The target is a phosphopantetheine-binding protein from Streptomyces, possibly a single domain of it.

Target sequence: MNAIQDRVTTILTSKFGVKPEELQGDVVLADLRFDSLALLELALTFSEEFDIFVAHDELSIDHTVIDTVSLVEAKGVSA

Starting antibody Fv, numbered sequentially along each chain: VH: QVQLVESGGGSVQPGRSLRLSCEASGFTFSEYAMHWVRQPPGKGLEWVSSILPKGRYKAYADSVKGRFTISRDNARNSLYLQMNSLRLEDTAFYYCAKDGLGDGFSIFLLAYWGQGTLVTVSS VL: QSVLTQPPSASGTPGQRVTISCSGSSSNIGIDGAYWYQQLPGTAPKLLIYRSTNRPSGVPDRFSGSRSGTSASLAISGLRSEDEADYYCAALDFSRFGAWVFGTGTKVTVL

Backbone model:
Amino acid sequence: MNAIQDRVTTILTSKFGVKPEELQGDVVLADLRFDSLALLELALTFSEEFDIFVAHDELSIDHTVIDTVSLVEAKGVSA
Amino acid sequence: QVQLVESGGGSVQPGRSLRLSCEASGFTFSEYAMHWVRQPPGKGLEWVSSILPKGRYKAYADSVKGRFTISRDNARNSLYLQMNSLRLEDTAFYYCAKDGLGDGFSIFLLAYWGQGTLVTVSS
Amino acid sequence: QSVLTQPPSASGTPGQRVTISCSGSSSNIGIDGAYWYQQLPGTAPKLLIYRSTNRPSGVPDRFSGSRSGTSASLAISGLRSEDEADYYCAALDFSRFGAWVFGTGTKVTVL
Repeated sequence: MNAIQDRVTTILTSKFGVKPEELQGDVVLADLRFDSLALLELALTFSEEFDIFVAHDELSIDHTVIDTVSLVEAKGVSA
Repeated sequence: QVQLVESGGGSVQPGRSLRLSCEASGFTFSEYAMHWVRQPPGKGLEWVSSILPKGRYKAYADSVKGRFTISRDNARNSLYLQMNSLRLEDTAFYYCAKDGLGDGFSIFLLAYWGQGTLVTVSS
Repeated sequence: QSVLTQPPSASGTPGQRVTISCSGSSSNIGIDGAYWYQQLPGTAPKLLIYRSTNRPSGVPDRFSGSRSGTSASLAISGLRSEDEADYYCAALDFSRFGAWVFGTGTKVTVL
């Protein structure tokens, strides 16, 4: 498990009310009760925490948690 | 208890500058987004600017873009609004507001407000 | 333009129910709903309702909110003289990051 995945997991559990047991497998954001406001908040949190720019329309409730880690990695963030 | 105390208001001529401050206490300032909202005397509320917890991302109303700058000093629990090139229509009470209710995550909720500081722009 | 529309005034007698409408768009109220603020004379605004229907702790349950499509409503049941104030709706503008839009305001008078 890489450092970016650990940081994303911590953001989800500490700031978005996700329980650790909900983060198993290929869980999608929709199953974590994400809506349009939560997607905006997540995009801005990623942007500030990782010092990158994530537009809210780059995230979808159909994305898996792993997809969000890949998005952050693709923005040039390294572990 | 959340407390927000604005200062720095006053009377100035058009084209001049003012800097507003908001001193915060009763919460962990560095964890919350902060906002400026204004209200011309006898008129409605108008959002001015917002700043995220680390101060990296800022948003402005179109009416103030390029003239106003929001900033924060997390070590001093202070929020600022630098207002340049002031115009008559900038006359208003300026409120600072804390994001969130404190028991759940929210970046965009104008939950707690200060009492405001008056800025008057007149010739 | 980027403003939510409210009636300029509403009135009732003590004990009555008063409702205030707020008209927005598919890019604001239509996505995340409305937020409601009470402003007593000479004071700062106070949050009454967030995300259309939620009351923060300490707000009486006689204040309630609803949303239908791109419009929202605040209801004050059991109207009291201390409810005489200005009421503003607000919404996040999802066409612009971090932008708020406020309603035009409604003055509630208790007769």

All structures and outcomes here are computed rather than measured, with each change in binding read from how a prediction model rates that variant's interface.

## Trial 1: heavy-chain L52F and R56K

The heavy-chain L52F and R56K variant is predicted to be a far weaker binder than the starting design, which stays the baseline. Both positions lie in CDR-H2. L52 packs against target L44 and E48, while R56 hydrogen-bonds with target E48 and rests against D51. Phenylalanine adds bulk, and lysine keeps the charge with fewer hydrogen-bond donors. The variant cannot be placed reliably on the target, so its contacts are unknown and neither replacement can be singled out.

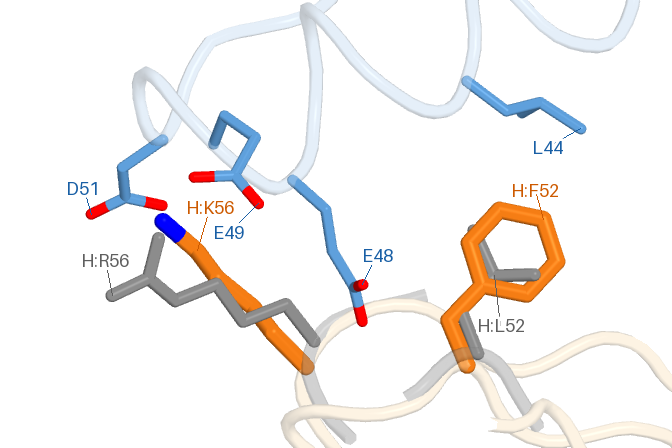
Heavy-chain L52F and R56K are laid onto the earlier pose beside target L44, E48, E49 and D51, with old side chains gray, new ones orange and target residues blue. These views use one predicted model apiece and draw its polar contacts as dashes; the text follows the consensus of the predictions, so the two can differ.

## Trial 2: heavy-chain L52I

The heavy-chain L52I variant's predicted affinity sinks far below the baseline. No dependable pose emerges to show what becomes of the packing against target L44 and E48. Isoleucine matches leucine in size and hydrophobicity but branches closer to the backbone, which suggests that shape matters here.

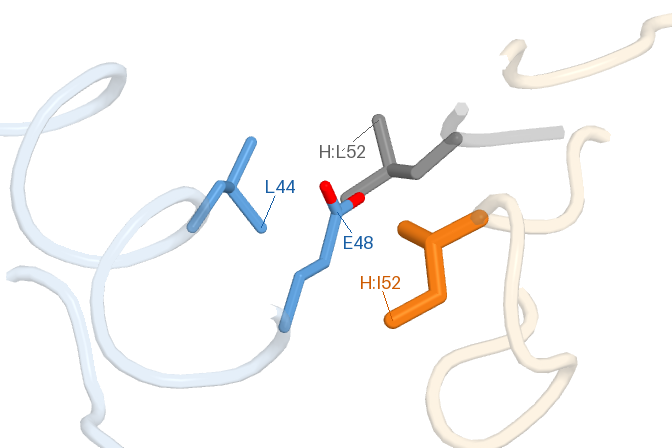
Heavy-chain L52I is shown with target L44 and E48.

## Trial 3: heavy-chain R56K and Y57Q

With heavy-chain R56K and Y57Q together, predicted binding worsens. In the baseline, R56 hydrogen-bonds with target E48, and its CDR-H2 neighbour Y57 only grazes target E48 and F53. The pair gives up both a guanidinium group and an aromatic ring, but the modelled complex is too uncertain to say whether either loss is responsible.

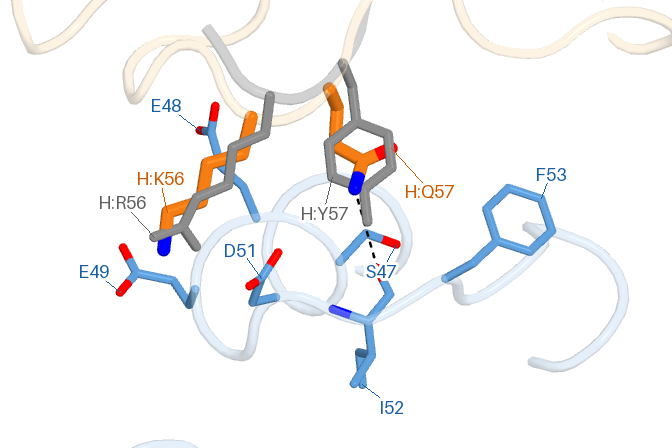
Heavy-chain R56K and Y57Q are shown with target S47, E48, E49, D51, I52 and F53.

## Trial 4: heavy-chain F105V

After heavy-chain F105V, computed affinity for the target is greatly reduced. F105, in CDR-H3, lies against target K15, F16 and E41, where a ring can cover both another aromatic group and the hydrocarbon stems of charged side chains. Valine is probably too short to span that surface, though there is no reliable pose to confirm it.

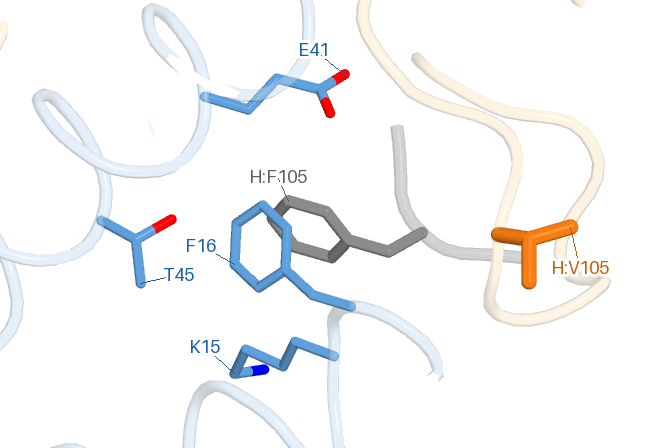
Heavy-chain F105V is laid onto the earlier pose beside target K15, F16, E41 and T45.

## Trial 5: light-chain F97M

Once light-chain F97M is introduced, the antibody is predicted to bind more tightly. F97, in CDR-L3, contacts target L40, F53, A55 and H56. Methionine keeps all of these and adds A43, L44 and V54, so a flexible side chain seems to follow this largely hydrophobic surface better than a rigid ring.

Nearby, heavy-chain F108 gains a backbone hydrogen bond to target E41, and light-chain F94 reaches target H56. Heavy-chain I107 and F108 give up packing on target E41 and L40, respectively. F97M is carried forward into the new baseline.

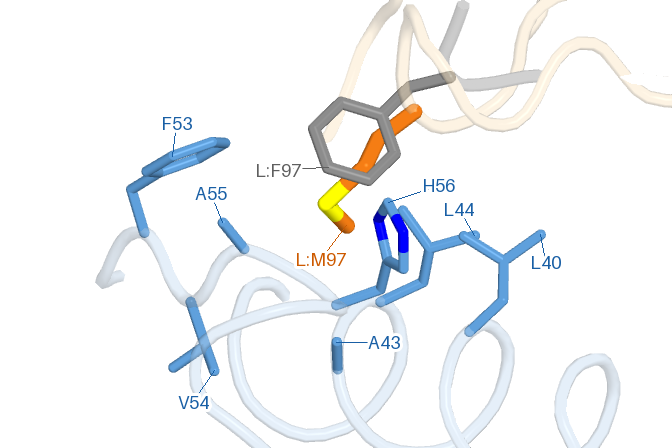
Light-chain F97M is shown with target L40, A43, L44, F53, V54, A55 and H56.

## Trial 6: heavy-chain S106D and light-chain F94V

The variant with heavy-chain S106D and light-chain F94V is a much weaker predicted binder than the baseline. S106, in CDR-H3, brushes target K15 and E41, whereas aspartate holds no lasting contact. F94, in CDR-L3, covers target S36, L40 and H56. Of that packing, valine retains only L40, although it forms a backbone hydrogen bond to H56.

Heavy-chain I107 and F108 both lose their backbone hydrogen bonds to target E41, and heavy-chain F105 leaves target F16, with only some new packing in return. Repulsion between the aspartate and E41 is plausible, as is a cost from the missing ring, but the trial cannot separate them.

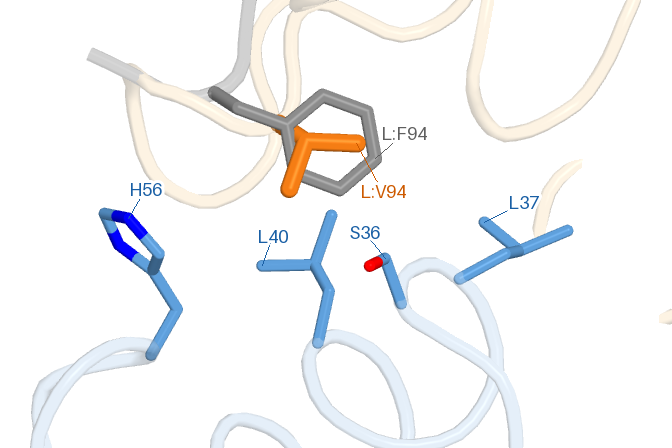
Light-chain F94V is shown with target S36, L37, L40 and H56.

## Trial 7: heavy-chain R56K and F108M

With heavy-chain R56K and F108M, predicted affinity rises above the baseline. K56 keeps the backbone hydrogen bond and packing with target E48, but drops arginine's bonds to the target backbone at E48 and E49 and its contact with D51. In CDR-H3, M108 keeps the backbone bond to target E41 and the packing on L44, while no longer packing on E41. Light-chain F94 gains a backbone bond to target H56, and light-chain M97 loses target V54.

Both replaced positions make fewer contacts, so their contacts do not explain the gain, and neither can take sole credit. Both enter the baseline.

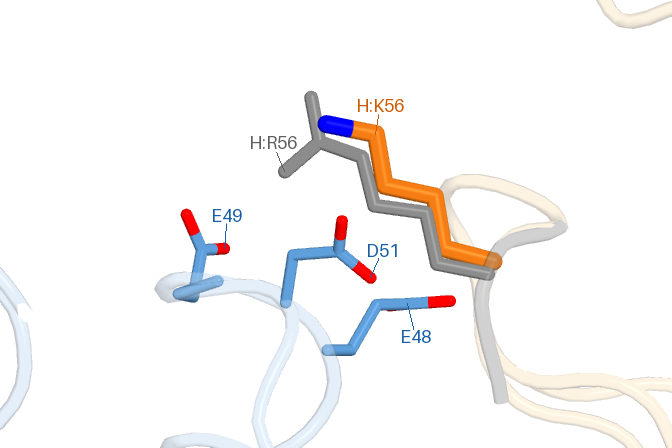
Heavy-chain R56K is shown with target E48, E49 and D51.

## Trial 8: heavy-chain L52N

For heavy-chain L52N, modelled binding worsens sharply, and no trustworthy pose is found. Asparagine resembles leucine in outline but is polar. The likely problem is an amide sitting where the baseline presses a hydrophobic side chain against target L44 and the stem of E48.

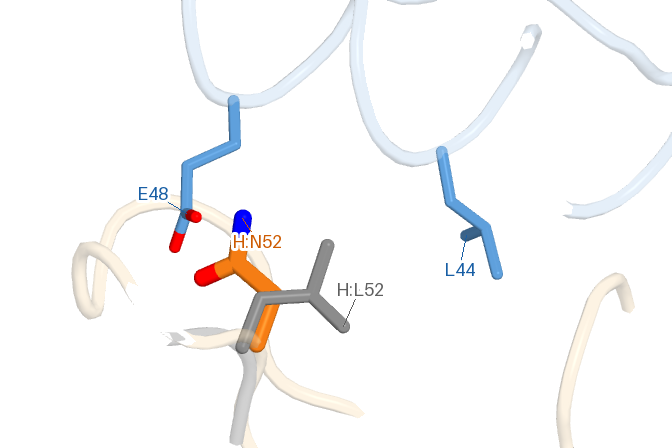
Heavy-chain L52N is laid onto the earlier pose beside target L44 and E48.

## Trial 9: light-chain Y35H

Following light-chain Y35H, predicted affinity is reduced. Y35, in CDR-L1, only skims target L37. Histidine makes no consistent target contact, and heavy-chain M108 now packs on L37. These small shifts explain little, though the larger ring may help support the surrounding loops.

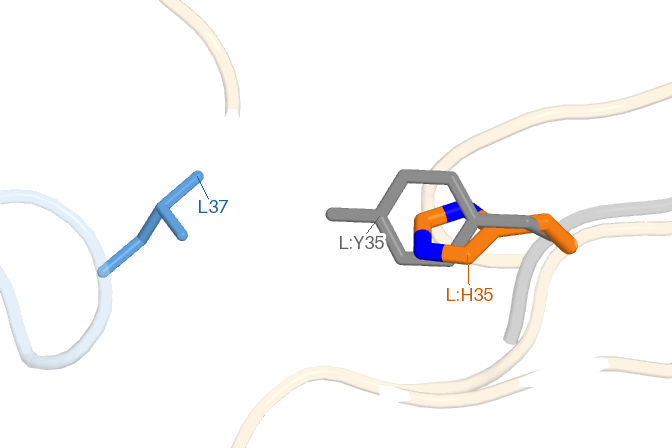
Light-chain Y35H is shown with target L37.

## Trial 10: heavy-chain P53L and light-chain M97F

Once heavy-chain P53L and light-chain M97F are introduced, the antibody becomes a far weaker binder in the prediction. P53, in CDR-H2, hardly meets target E48, while leucine has the backbone NH that proline lacks and makes a backbone hydrogen bond to it. The restored F97 contacts target L40, A43, L44 and F53 but loses methionine's hold on A55 and H56. Heavy-chain K54 and Y57 also lose packing on target E49 and S47, respectively. Trial 5 makes the returning ring the likelier cause.

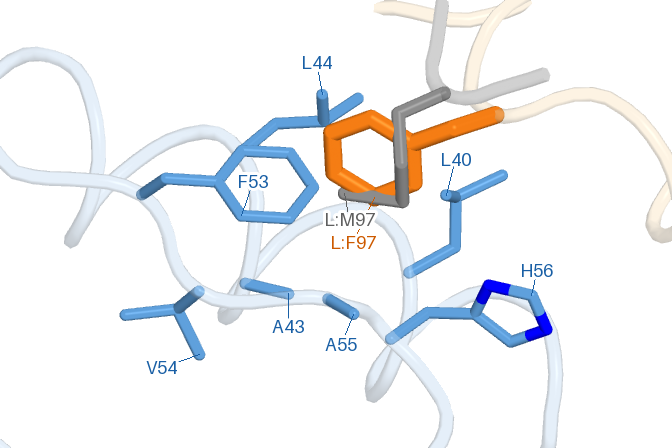
Light-chain M97F is shown with target L40, A43, L44, F53, V54, A55 and H56.

## Trial 11: heavy-chain Y57Q and light-chain M97F

The heavy-chain Y57Q and light-chain M97F variant is expected to bind far more weakly than the baseline. By now Y57 is well engaged, packing on target L44, S47, E48 and F53 with a backbone bond to E48. Glutamine hydrogen-bonds to the target backbone at S47 and I52, but packs only on S47 and E48. F97 retains just target L44 and F53.

Hydrophobic coverage thus shrinks at both positions, and the new polar bonds, along with extra packing by heavy-chain I107 and M108, apparently cannot compensate. Each replacement's share is unresolved.

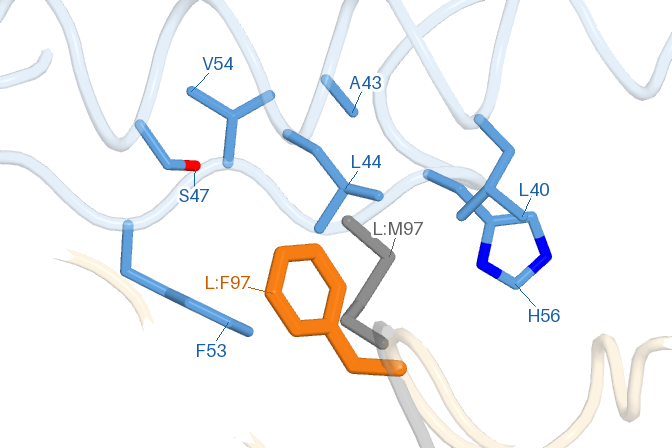
Light-chain M97F is shown with target L40, A43, L44, S47, F53, V54 and H56.

## Trial 12: heavy-chain P53L

With heavy-chain P53L alone, predicted affinity stays about level with the baseline, which is retained. Leucine again turns proline's glancing contact with target E48 into a backbone hydrogen bond, so an added bond need not bring a gain. The result also points to light-chain M97F as the main source of the loss in trial 10.

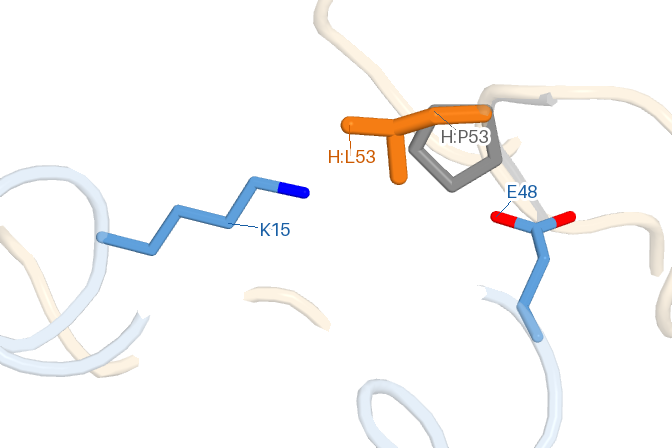
Heavy-chain P53L is shown with target K15 and E48.

## Trial 13: heavy-chain Y32S and P53L

When heavy-chain Y32S accompanies P53L, computed binding improves. Position 32, in CDR-H1, has no stable target contact as either tyrosine or serine, and L53 makes its backbone bond to target E48 as before. The other changes are in neighbouring loops: heavy-chain I107 gains packing on target L44, and heavy-chain M108 on target L40 and E41. Heavy-chain K54 stops packing on target E49, and light-chain M97 on target H56.

Since P53L alone is neutral, Y32S appears to make the difference, at least alongside L53. Removing the ring may let CDR-H3 settle closer to the target. Both replacements join the baseline.

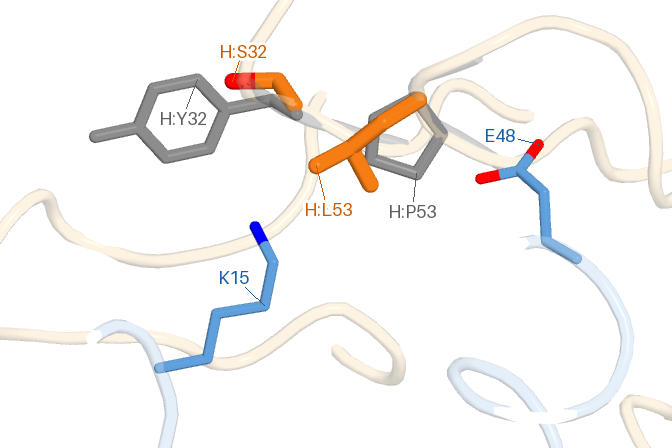
Heavy-chain Y32S and P53L are shown with target K15 and E48.

## Trial 14: light-chain I31L

After light-chain I31L, predicted affinity is essentially unchanged. Either isomer at this CDR-L1 position makes only marginal contact with target S36, which may be why the branching matters little. Heavy-chain M108 loses target L40 and light-chain M97 loses target V54, without evident cost. The baseline keeps I31.

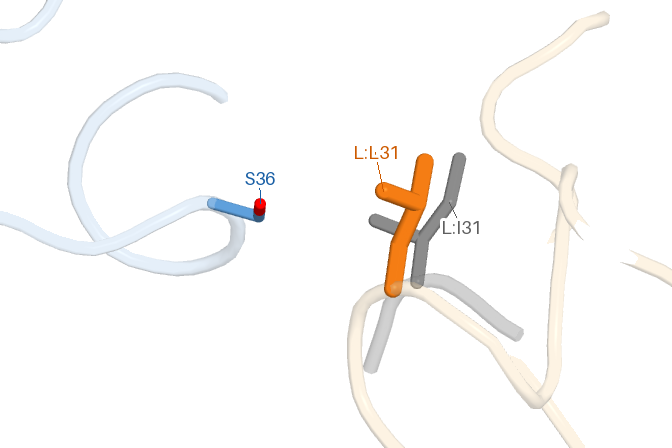
Light-chain I31L is shown with target S36.

## Trial 15: heavy-chain L52F

Once heavy-chain L52F is introduced, the antibody is predicted to bind about as tightly as the baseline, which keeps L52. Phenylalanine packs on target L44 and E48 as leucine does. Heavy-chain K56 gains a salt bridge to target D51 and heavy-chain M108 reaches target L37, while heavy-chain Y57 loses packing on target S47 and E48 and light-chain M97 loses target V54.

L52F and R56K fare very poorly together in trial 1, yet coexist here. Their effect evidently depends on the rest of the design.

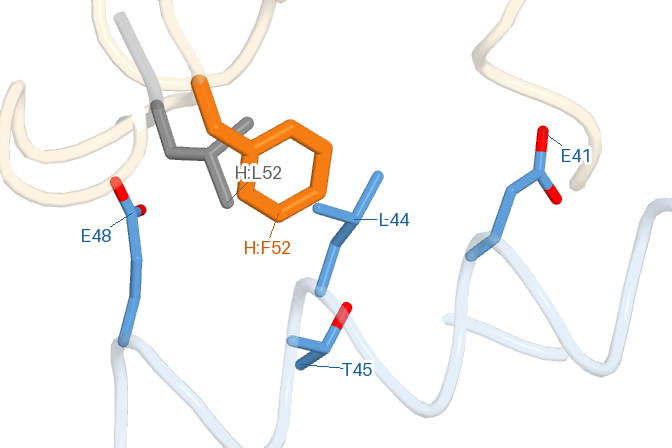
Heavy-chain L52F is shown with target E41, L44, T45 and E48.

## The final design

The best design comes from trial 13 and carries heavy-chain Y32S, P53L, R56K and F108M with light-chain F97M. It is predicted to bind far better than the starting design, and its interface is modelled with confidence.

Final sequence: VH: QVQLVESGGGSVQPGRSLRLSCEASGFTFSESAMHWVRQPPGKGLEWVSSILLKGKYKAYADSVKGRFTISRDNARNSLYLQMNSLRLEDTAFYYCAKDGLGDGFSIMLLAYWGQGTLVTVSS VL: QSVLTQPPSASGTPGQRVTISCSGSSSNIGIDGAYWYQQLPGTAPKLLIYRSTNRPSGVPDRFSGSRSGTSASLAISGLRSEDEADYYCAALDFSRMGAWVFGTGTKVTVL

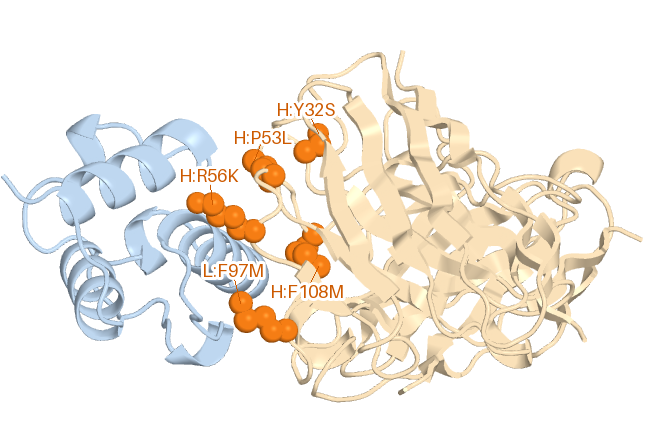
The whole final complex is shown with the target pale blue, the binder pale orange and the side chains that differ from the start as orange spheres.

## What this target wants

The predictions favor hydrophobic coverage of target L40, A43, L44 and F53 through A55. Methionine at light-chain 97 is the best-supported choice. Heavy-chain I107 and M108 complete this patch, though M108 is tested only alongside R56K. Rings are worth keeping at heavy-chain 105 against target K15 and F16 and, on evidence from paired replacements, at heavy-chain 57 and light-chain 94.

The modelled polar anchors are largely backbone bonds, from heavy-chain 53 through 57 to target E48 and from heavy-chain 107 and 108 to target E41. Positive side chains suit the acidic edges, where heavy-chain K54 pairs with target E49 and light-chain R51 with target D35. Heavy-chain 52 favors leucine, with phenylalanine tolerated in the final background. Away from direct contact, the predictions favor serine at heavy-chain 32 together with L53, and tyrosine over histidine at light-chain 35.

They argue against isoleucine or asparagine at heavy-chain 52, valine at heavy-chain 105, a return to phenylalanine at light-chain 97 and, less certainly, an acidic side chain at heavy-chain 106 beside target E41.